The starting design is a 63-residue minibinder for which modelling finds no reliable placement on its target, the ribosome association toxin RatA from Desulfuromonas sp. All structures and binding outcomes here come from computed interfaces, not from measurement.

Target sequence: MYRLERNLTLDIDPIVLWDFIATPRNLDQITPPNLGFKILSNVPDEMYDGLQIRYEISIPLFGRHEWLTEISEIIPGESFVDMQIEGPYRHWRHYHQLLPVGNNASCMIDRIDYQVPFGIFGSATHALVIKKQLDEIFNYREEALLDIFGLNKET

Starting binder sequence: MSEKDLKKDKRLERLMKKAAKKEAEENGADYEFLFFKKRNGKARFYFKRVDNPKDIVRVEVPL

Backbone model:
């Protein structure tokens, strides 16, 4: 079992940032275009516990896969979980958390617990490659959020 | 939802542009569309002020 954790502080009101990140149709704006991300199912504008989202994505080393995920454990304005039901991983649980920071800023936390598939992808070397690919996805996501909101990068 | 999603629905696009124009007239500033969300029979539009991007306004209109 591997864990990736990313923290990003943004000069965005947590209420505004929540409305953006908790809207499934916004995911394509913050996903690297080379992955060919496409939502295949009908999704509502507002998440609810048990919402399943089917999408398609091309991942280096894994190829093109359909993912079925389920949204759960929603605490409005604060957090939710996105868990793989069907997909390329043996296990995937993505915890999203949003914390207010001072006045009108947010700390966005992404915590992913994942288990790579059996065989060639189960080796320590393949786990390092997968981690690097995930880091690159979140690097893009963070830059995309800054671009969308017209913000300078926080350090 | 993005500007691309707005362009698929001419009524929503018209509502967004009207809301942005109203905010610009009231505040003497230009506003840029960020995203929108439908909730409880309303459209919720988010705009940023061009000369102060940290100034984000929320406008709800009935659908």
């Amino acid at each position: 079992m591997y864990r990736l954790e990313r923290n990003l502080t943004l000069d965005i009101d947590p209420i505004v940032l929540w409305d953006f990140i908790a809207t499934p149709r916004n995911l394509d704006q913050i996903t690297p275009p080379n992955l060919g991300f496409k939502i295949l199912s009908n999704v509502p504008d507002e998440m609810y516990d048990g919402l399943q989202i089917r999408y398609e994505i091309s991942i280096p080393l894994f190829g093109r896969h359909e993912w079925l995920t389920e949204i759960s454990e929603i605490i409005p304005g604060e957090s939710f979980v996105d868990m793989q039901i069907e997909g390329p991983y043996r296990h995937w649980r993505h915890y999203h958390q949003l914390l207010p920071v001072g006045n009108n800023a947010s700390c966005m936390i992404d915590r992913i617990d994942y288990q790579v598939p059996f065989g060639i992808f189960g080796s320590a070397t393949h786990a390092l490659v997968i981690k690097k690919q995930l880091d690159e996805i979140f690097n893009y996501r963070e830059e995309a959020l800054l671009d969308i909101f017209g913000l300078n990068k926080e350090t | 939802m993005s500007e691309k999603d707005l362009k698929k629905d001419k009524r929503l696009e018209r509502l967004m542009k009207k809301a942005a124009k109203k905010e610009a007239e009231e505040n003497g500033a230009d506003y840029e569309f960020l995203f929108f969300k439908k909730r409880n029979g309303k459209a919720r539009f988010y705009f940023k002020r061009v000369d102060n991007p940290k100034d984000i306004v929320r406008v709800e209109v009935p659908l």

Round 1 introduces Ser2Thr/Phe35Tyr/Lys38Ile into the binder and gives a predicted loss. Position 2 lies in the N-terminal loop, and the others in the first strand. The binder's placement stays uncertain, so contacts cannot explain the result, and the starting design remains the baseline.

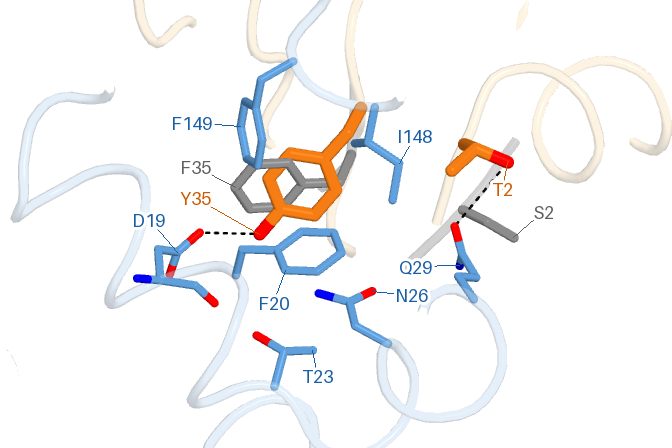
Binder mutations Phe35Tyr and Ser2Thr, with old side chains in gray, new ones in orange, and target residues including Phe20, Gln29 and Phe149 in blue. Throughout, dashed lines are the polar contacts of just the one model drawn; the text follows the consensus of the predictions, so the two can differ.

In round 2, Asp5Asn/Lys37Tyr is predicted to bind more weakly. The mutations remove charges from the first helix and first strand, but again there is no dependable complex to interpret, and they are dropped.

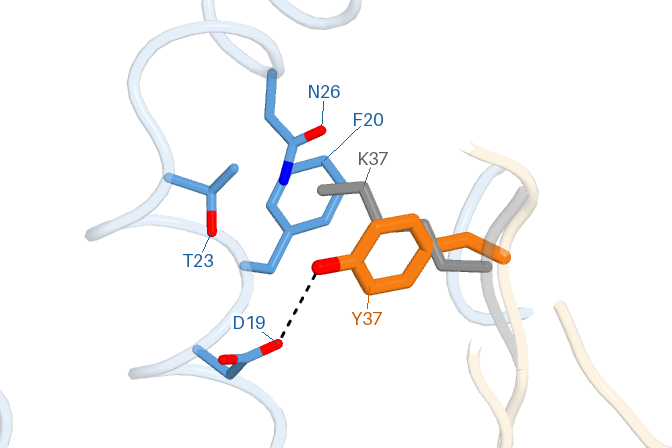
Lys37Tyr near target Asp19, Phe20, Thr23 and Asn26, with the old binder superimposed on the new pose.

Round 3, Leu34Val/Val59Ala, yields a predicted gain and becomes the baseline. The binder now takes a defined position, with Val34 of its first strand against target Ile148 and Phe149. Ala59, in the third strand, makes no lasting contact. Valine suits both a strand and a hydrophobic patch, which may explain the gain, although neither mutation is tested alone.

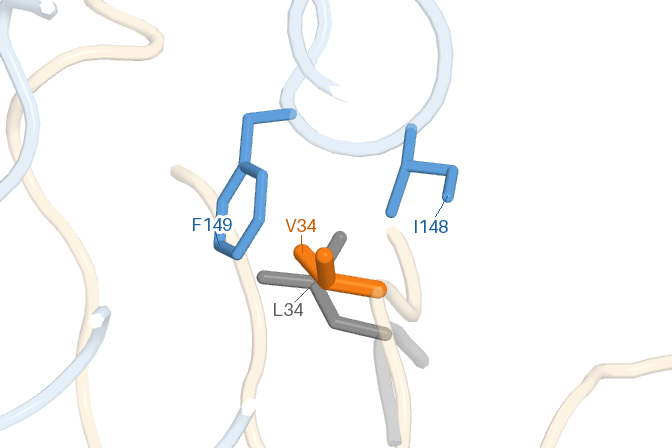
Leu34Val beside target Ile148 and Phe149.

Lys38His/Arg39His/Lys54Arg, in round 4, is predicted to bind more tightly and is carried forward. In the first strand, position 38 still only grazes target Asp45, while position 39 trades a salt bridge with target Glu46 for packing against it. Arg54, in a loop, keeps the lysine's packing and salt bridge with target Asp11. These contacts offer no clear reason for the gain.

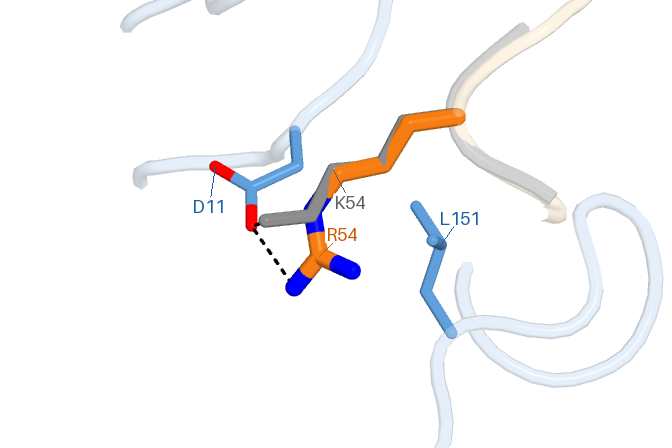
Lys54Arg with target Asp11 and Leu151.

Round 5 tests His38Lys/His39Lys, which is predicted to be damaging. Lys38 brushes target Asp45 as the histidine does, and Lys39 adds a salt bridge to target Glu46. Extra positive charge beside these acids is apparently not enough, and the histidines stay.

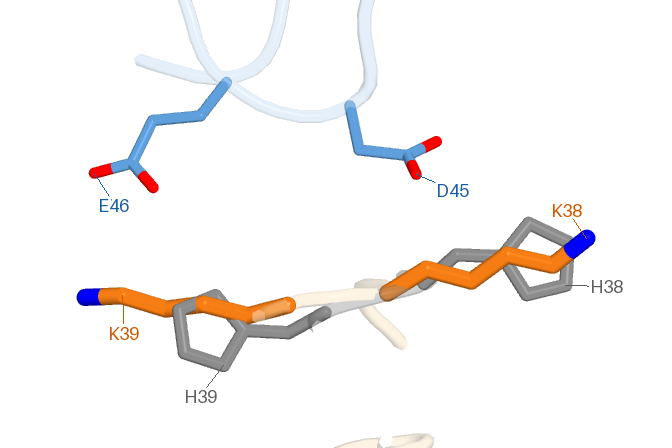
His38Lys and His39Lys opposite target Asp45 and Glu46.

In round 6, Met1Glu/Arg44Tyr brings a large predicted loss. At the N-terminus, Glu1 gains a salt bridge to target Arg25 but sits near the like charge of target Asp45. In the second strand, Tyr44 gives up the arginine's salt bridge to target Asp19, and binder Lys37 also loses its hold on target Thr23. Repulsion and lost contacts may together outweigh the new pairing.

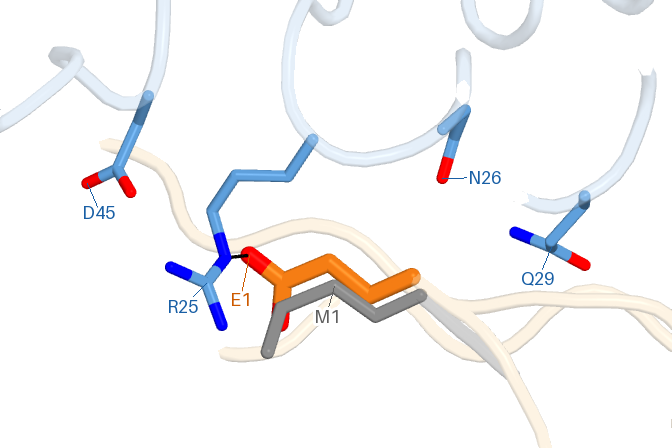
Met1Glu among target Arg25, Asn26, Gln29 and Asp45.

The round 7 variant, Val34Leu/His38Lys, is predicted to bind much more weakly. Leu34 keeps target Phe149 but no longer meets Ile148, while Lys38 rests more fully on target Asp45. Together with round 3, this suggests that valine fits the hydrophobic patch better than leucine, though Lys38 may share responsibility.

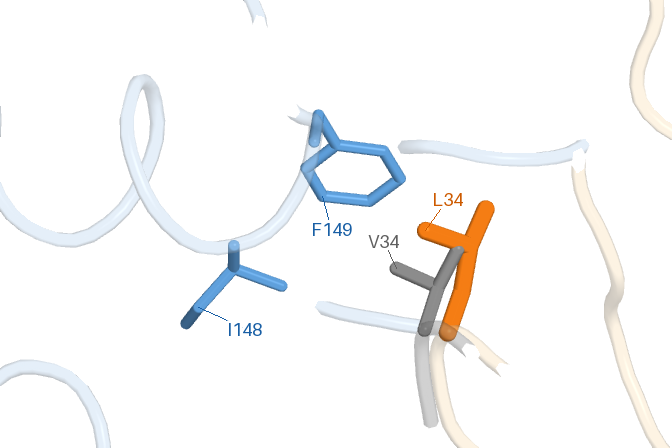
Val34Leu beside target Ile148 and Phe149.

Round 8 makes Arg44Asp/Ile56Val, with a large predicted loss. Reversing the charge at position 44 removes the salt bridge to target Asp19, and the shorter Val56, in the third strand, reaches target Val16 but not Phe149. Binder Lys37 also parts from target Thr23 and Glu46. A new hydrogen bond from binder Arg54 to the backbone of target Asn104 does not appear to compensate.

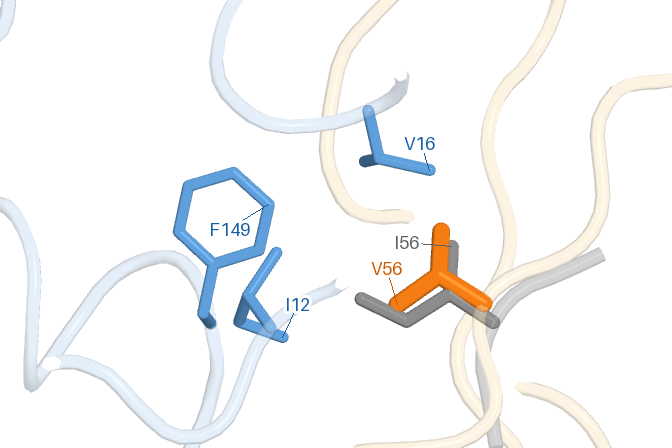
Ile56Val with target Ile12, Val16 and Phe149.

Phe36Ser/Lys37Asp/Arg54Lys, in round 9, is predicted to be strongly damaging, and the binder no longer has a defined placement. In the baseline, Phe36 only skims target Asn26, whereas Lys37 forms salt bridges with target Asp19 and Glu46 and hydrogen-bonds to Thr23. An aspartate between those acids is a plausible cause, but its effect is not isolated.

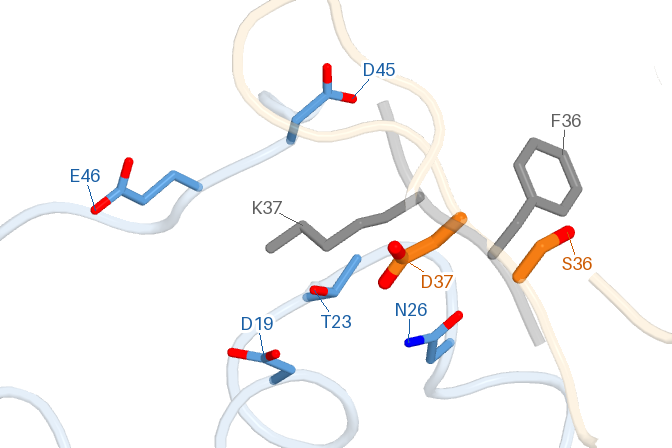
Lys37Asp and Phe36Ser with target Asp19, Thr23, Asn26, Asp45 and Glu46.

In round 10, Arg54Ile/Ile56Lys is predicted to bind far more weakly. Ile54 still lies against target Asp11 but cannot form the salt bridge. Lys56 keeps target Phe149 and loses Val16. The chemistry seems mismatched at both sites, with a hydrocarbon facing an acid and a charged residue facing a nonpolar surface.

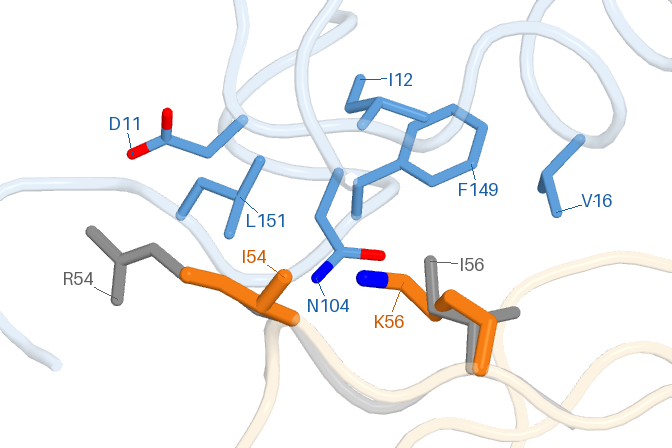
Arg54Ile and Ile56Lys with target residues including Asp11, Val16 and Phe149.

Round 11, His38Asn/Arg44His, gives a predicted loss. Asn38 makes closer contact with target Asp45, but His44 does not engage target Asp19, and binder Lys37 stops packing against target Thr23. As in rounds 6 and 8, the reach and charge of Arg44 may be what is missing.

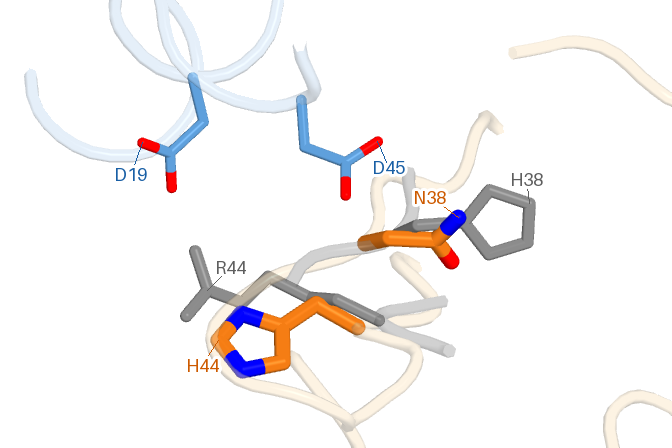
His38Asn and Arg44His with target Asp19 and Asp45.

For Ser2Tyr/Lys37Phe/His38Arg, in round 12, the predicted loss is large. The variant cannot be placed reliably, so its contacts are unknown. Aromatic rings replace both a small residue resting on target Gln29 and the lysine that pairs with target Asp19 and Glu46, so crowding or lost charge pairing could contribute.

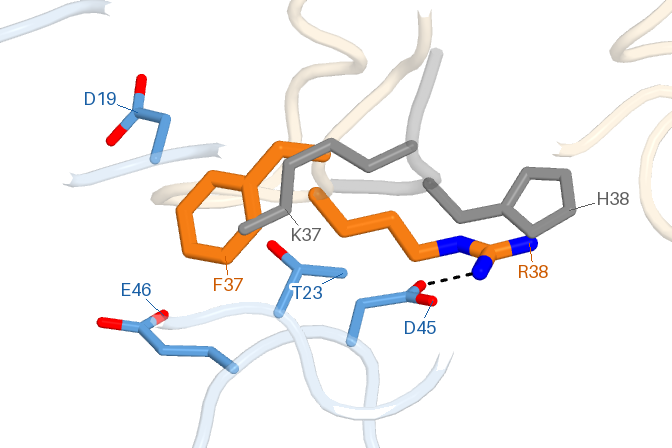
Lys37Phe and His38Arg near target Asp19, Thr23, Asp45 and Glu46.

Round 13 introduces Tyr46Phe/Pro53Thr, which is predicted to be highly damaging. In the second strand, Phe46 retains packing against target Val16 and Asp19 but lacks the hydroxyl that hydrogen-bonds to Asp19. Loop position 53 makes only glancing contact before and after. The missing hydrogen bond is a reasonable explanation, although removing proline could also loosen the loop.

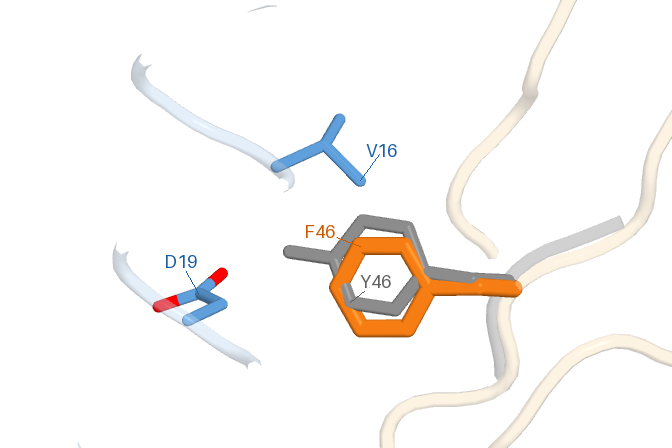
Tyr46Phe beside target Val16 and Asp19.

Met1Leu/Phe35Leu, in round 14, is predicted to bind much more weakly, leaving the round 4 design as the baseline. There, Met1 touches target Arg25 and Asn26, and Phe35 lies against target Asp19, Phe20 and Phe149. The variant has no settled position, perhaps because leucine cannot reproduce the ring's fit against the target's aromatic residues.

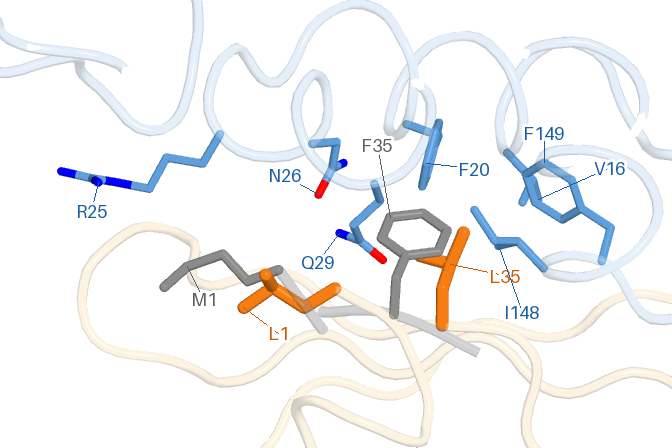
Phe35Leu and Met1Leu with target residues including Phe20, Arg25, Asn26 and Phe149.

In round 15, Lys37Val/His39Arg produces a large predicted gain and becomes the baseline. Val37 keeps only the packing against target Thr23, and Arg39 takes over the lysine's polar role. It forms salt bridges with target Asp19 and Glu46, and hydrogen-bonds to Thr23 and the backbones of Asp19 and Asp45. Binder His38 settles onto target Asp45, while binder Phe35 leaves Asp19.

Before round 4, with Lys37 present, Arg39 pairs only with Glu46. The mutations therefore probably cooperate, with the small valine freeing a site that arginine's broad, hydrogen-bonding head can fill.

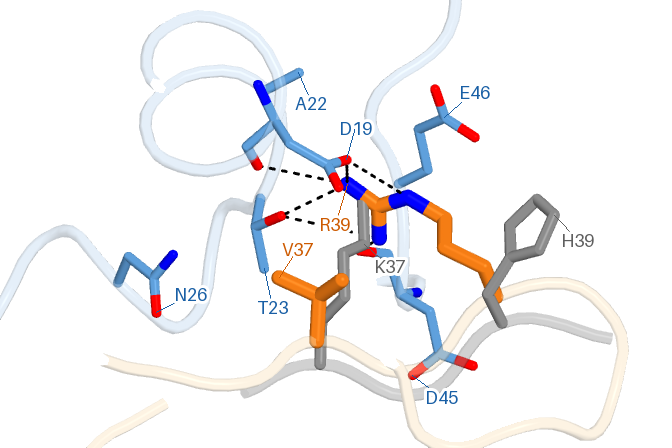
Lys37Val and His39Arg with target residues including Asp19, Thr23, Asp45 and Glu46.

Round 16, Phe35Met/Val37Asn, results in a large predicted loss. Met35 keeps target Phe20 but loses Val16 and Phe149, and binder Val34, His38 and Ile56 each give up some packing. Asn37 adds hydrogen bonds to target Asp19, Thr23 and Asn26, which seemingly cannot offset the poorer hydrophobic fit.

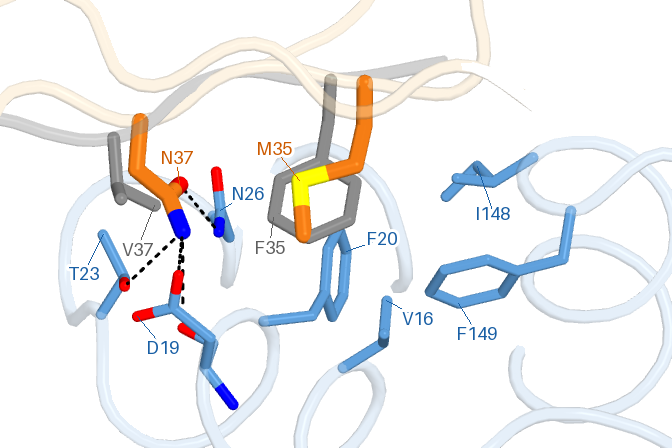
Phe35Met and Val37Asn with target residues including Val16, Asp19, Phe20, Thr23 and Phe149.

In round 17, Phe35Leu/Arg39His is predicted to be severely damaging, and the binder's placement becomes uncertain. The mutations remove both the ring that meets target Val16, Phe20 and Phe149 and the arginine that links target Asp19 and Glu46. Either could account for the result.

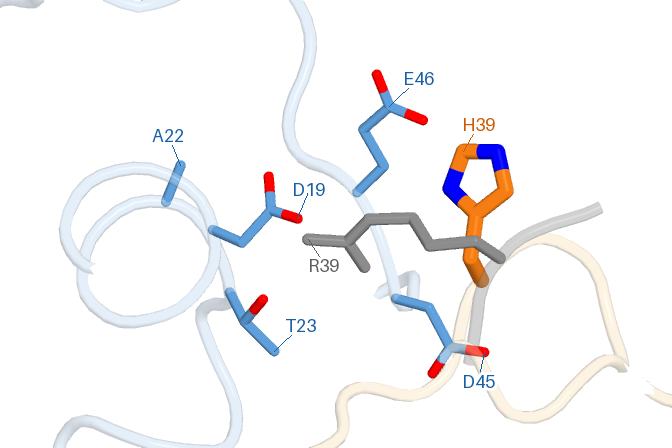
Arg39His with target Asp19, Ala22, Thr23, Asp45 and Glu46.

The best design overall is that of round 15, which carries Leu34Val/Lys37Val/Lys38His/Lys54Arg/Val59Ala, with position 39 back at its original arginine. Its interface is modelled with confidence, and it is predicted to bind far more tightly than the starting design.

Final binder sequence: MSEKDLKKDKRLERLMKKAAKKEAEENGADYEFVFFVHRNGKARFYFKRVDNPRDIVRAEVPL

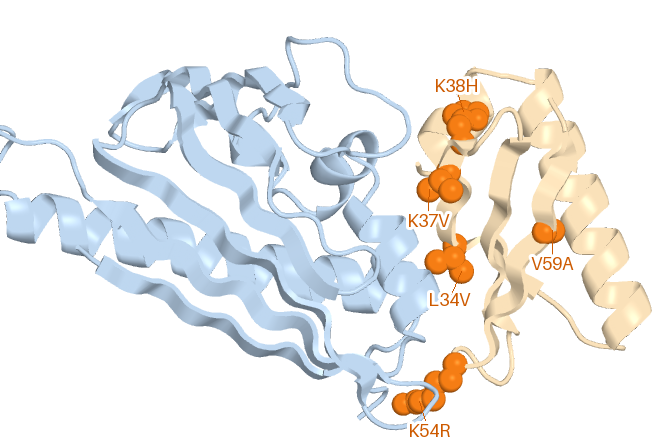
The final complex, with the target in pale blue, the binder in pale orange and side chains that differ from the start as orange spheres.

The predictions favor a binder that covers the target's hydrophobic patch of Val16, Phe20, Ile148 and Phe149 with an aromatic Phe35 and the branched Val34 and Ile56. For the target's acids, they favor well-placed arginines: binder Arg39 between Asp19 and Glu46, given room by a small Val37, along with Arg44 at Asp19 and Arg54 at Asp11. The preferred design also keeps the hydroxyl of Tyr46 on target Asp19 and His38 beside target Asp45.

Because mutations always come in groups, each of these preferences is an inference. On that basis, the predictions argue against replacing Phe35, shortening or charging position 56, removing the arginines, or placing acidic residues near the target's own. An added salt bridge or hydrogen bond is not expected to help when it comes at the cost of this core packing and charge pairing.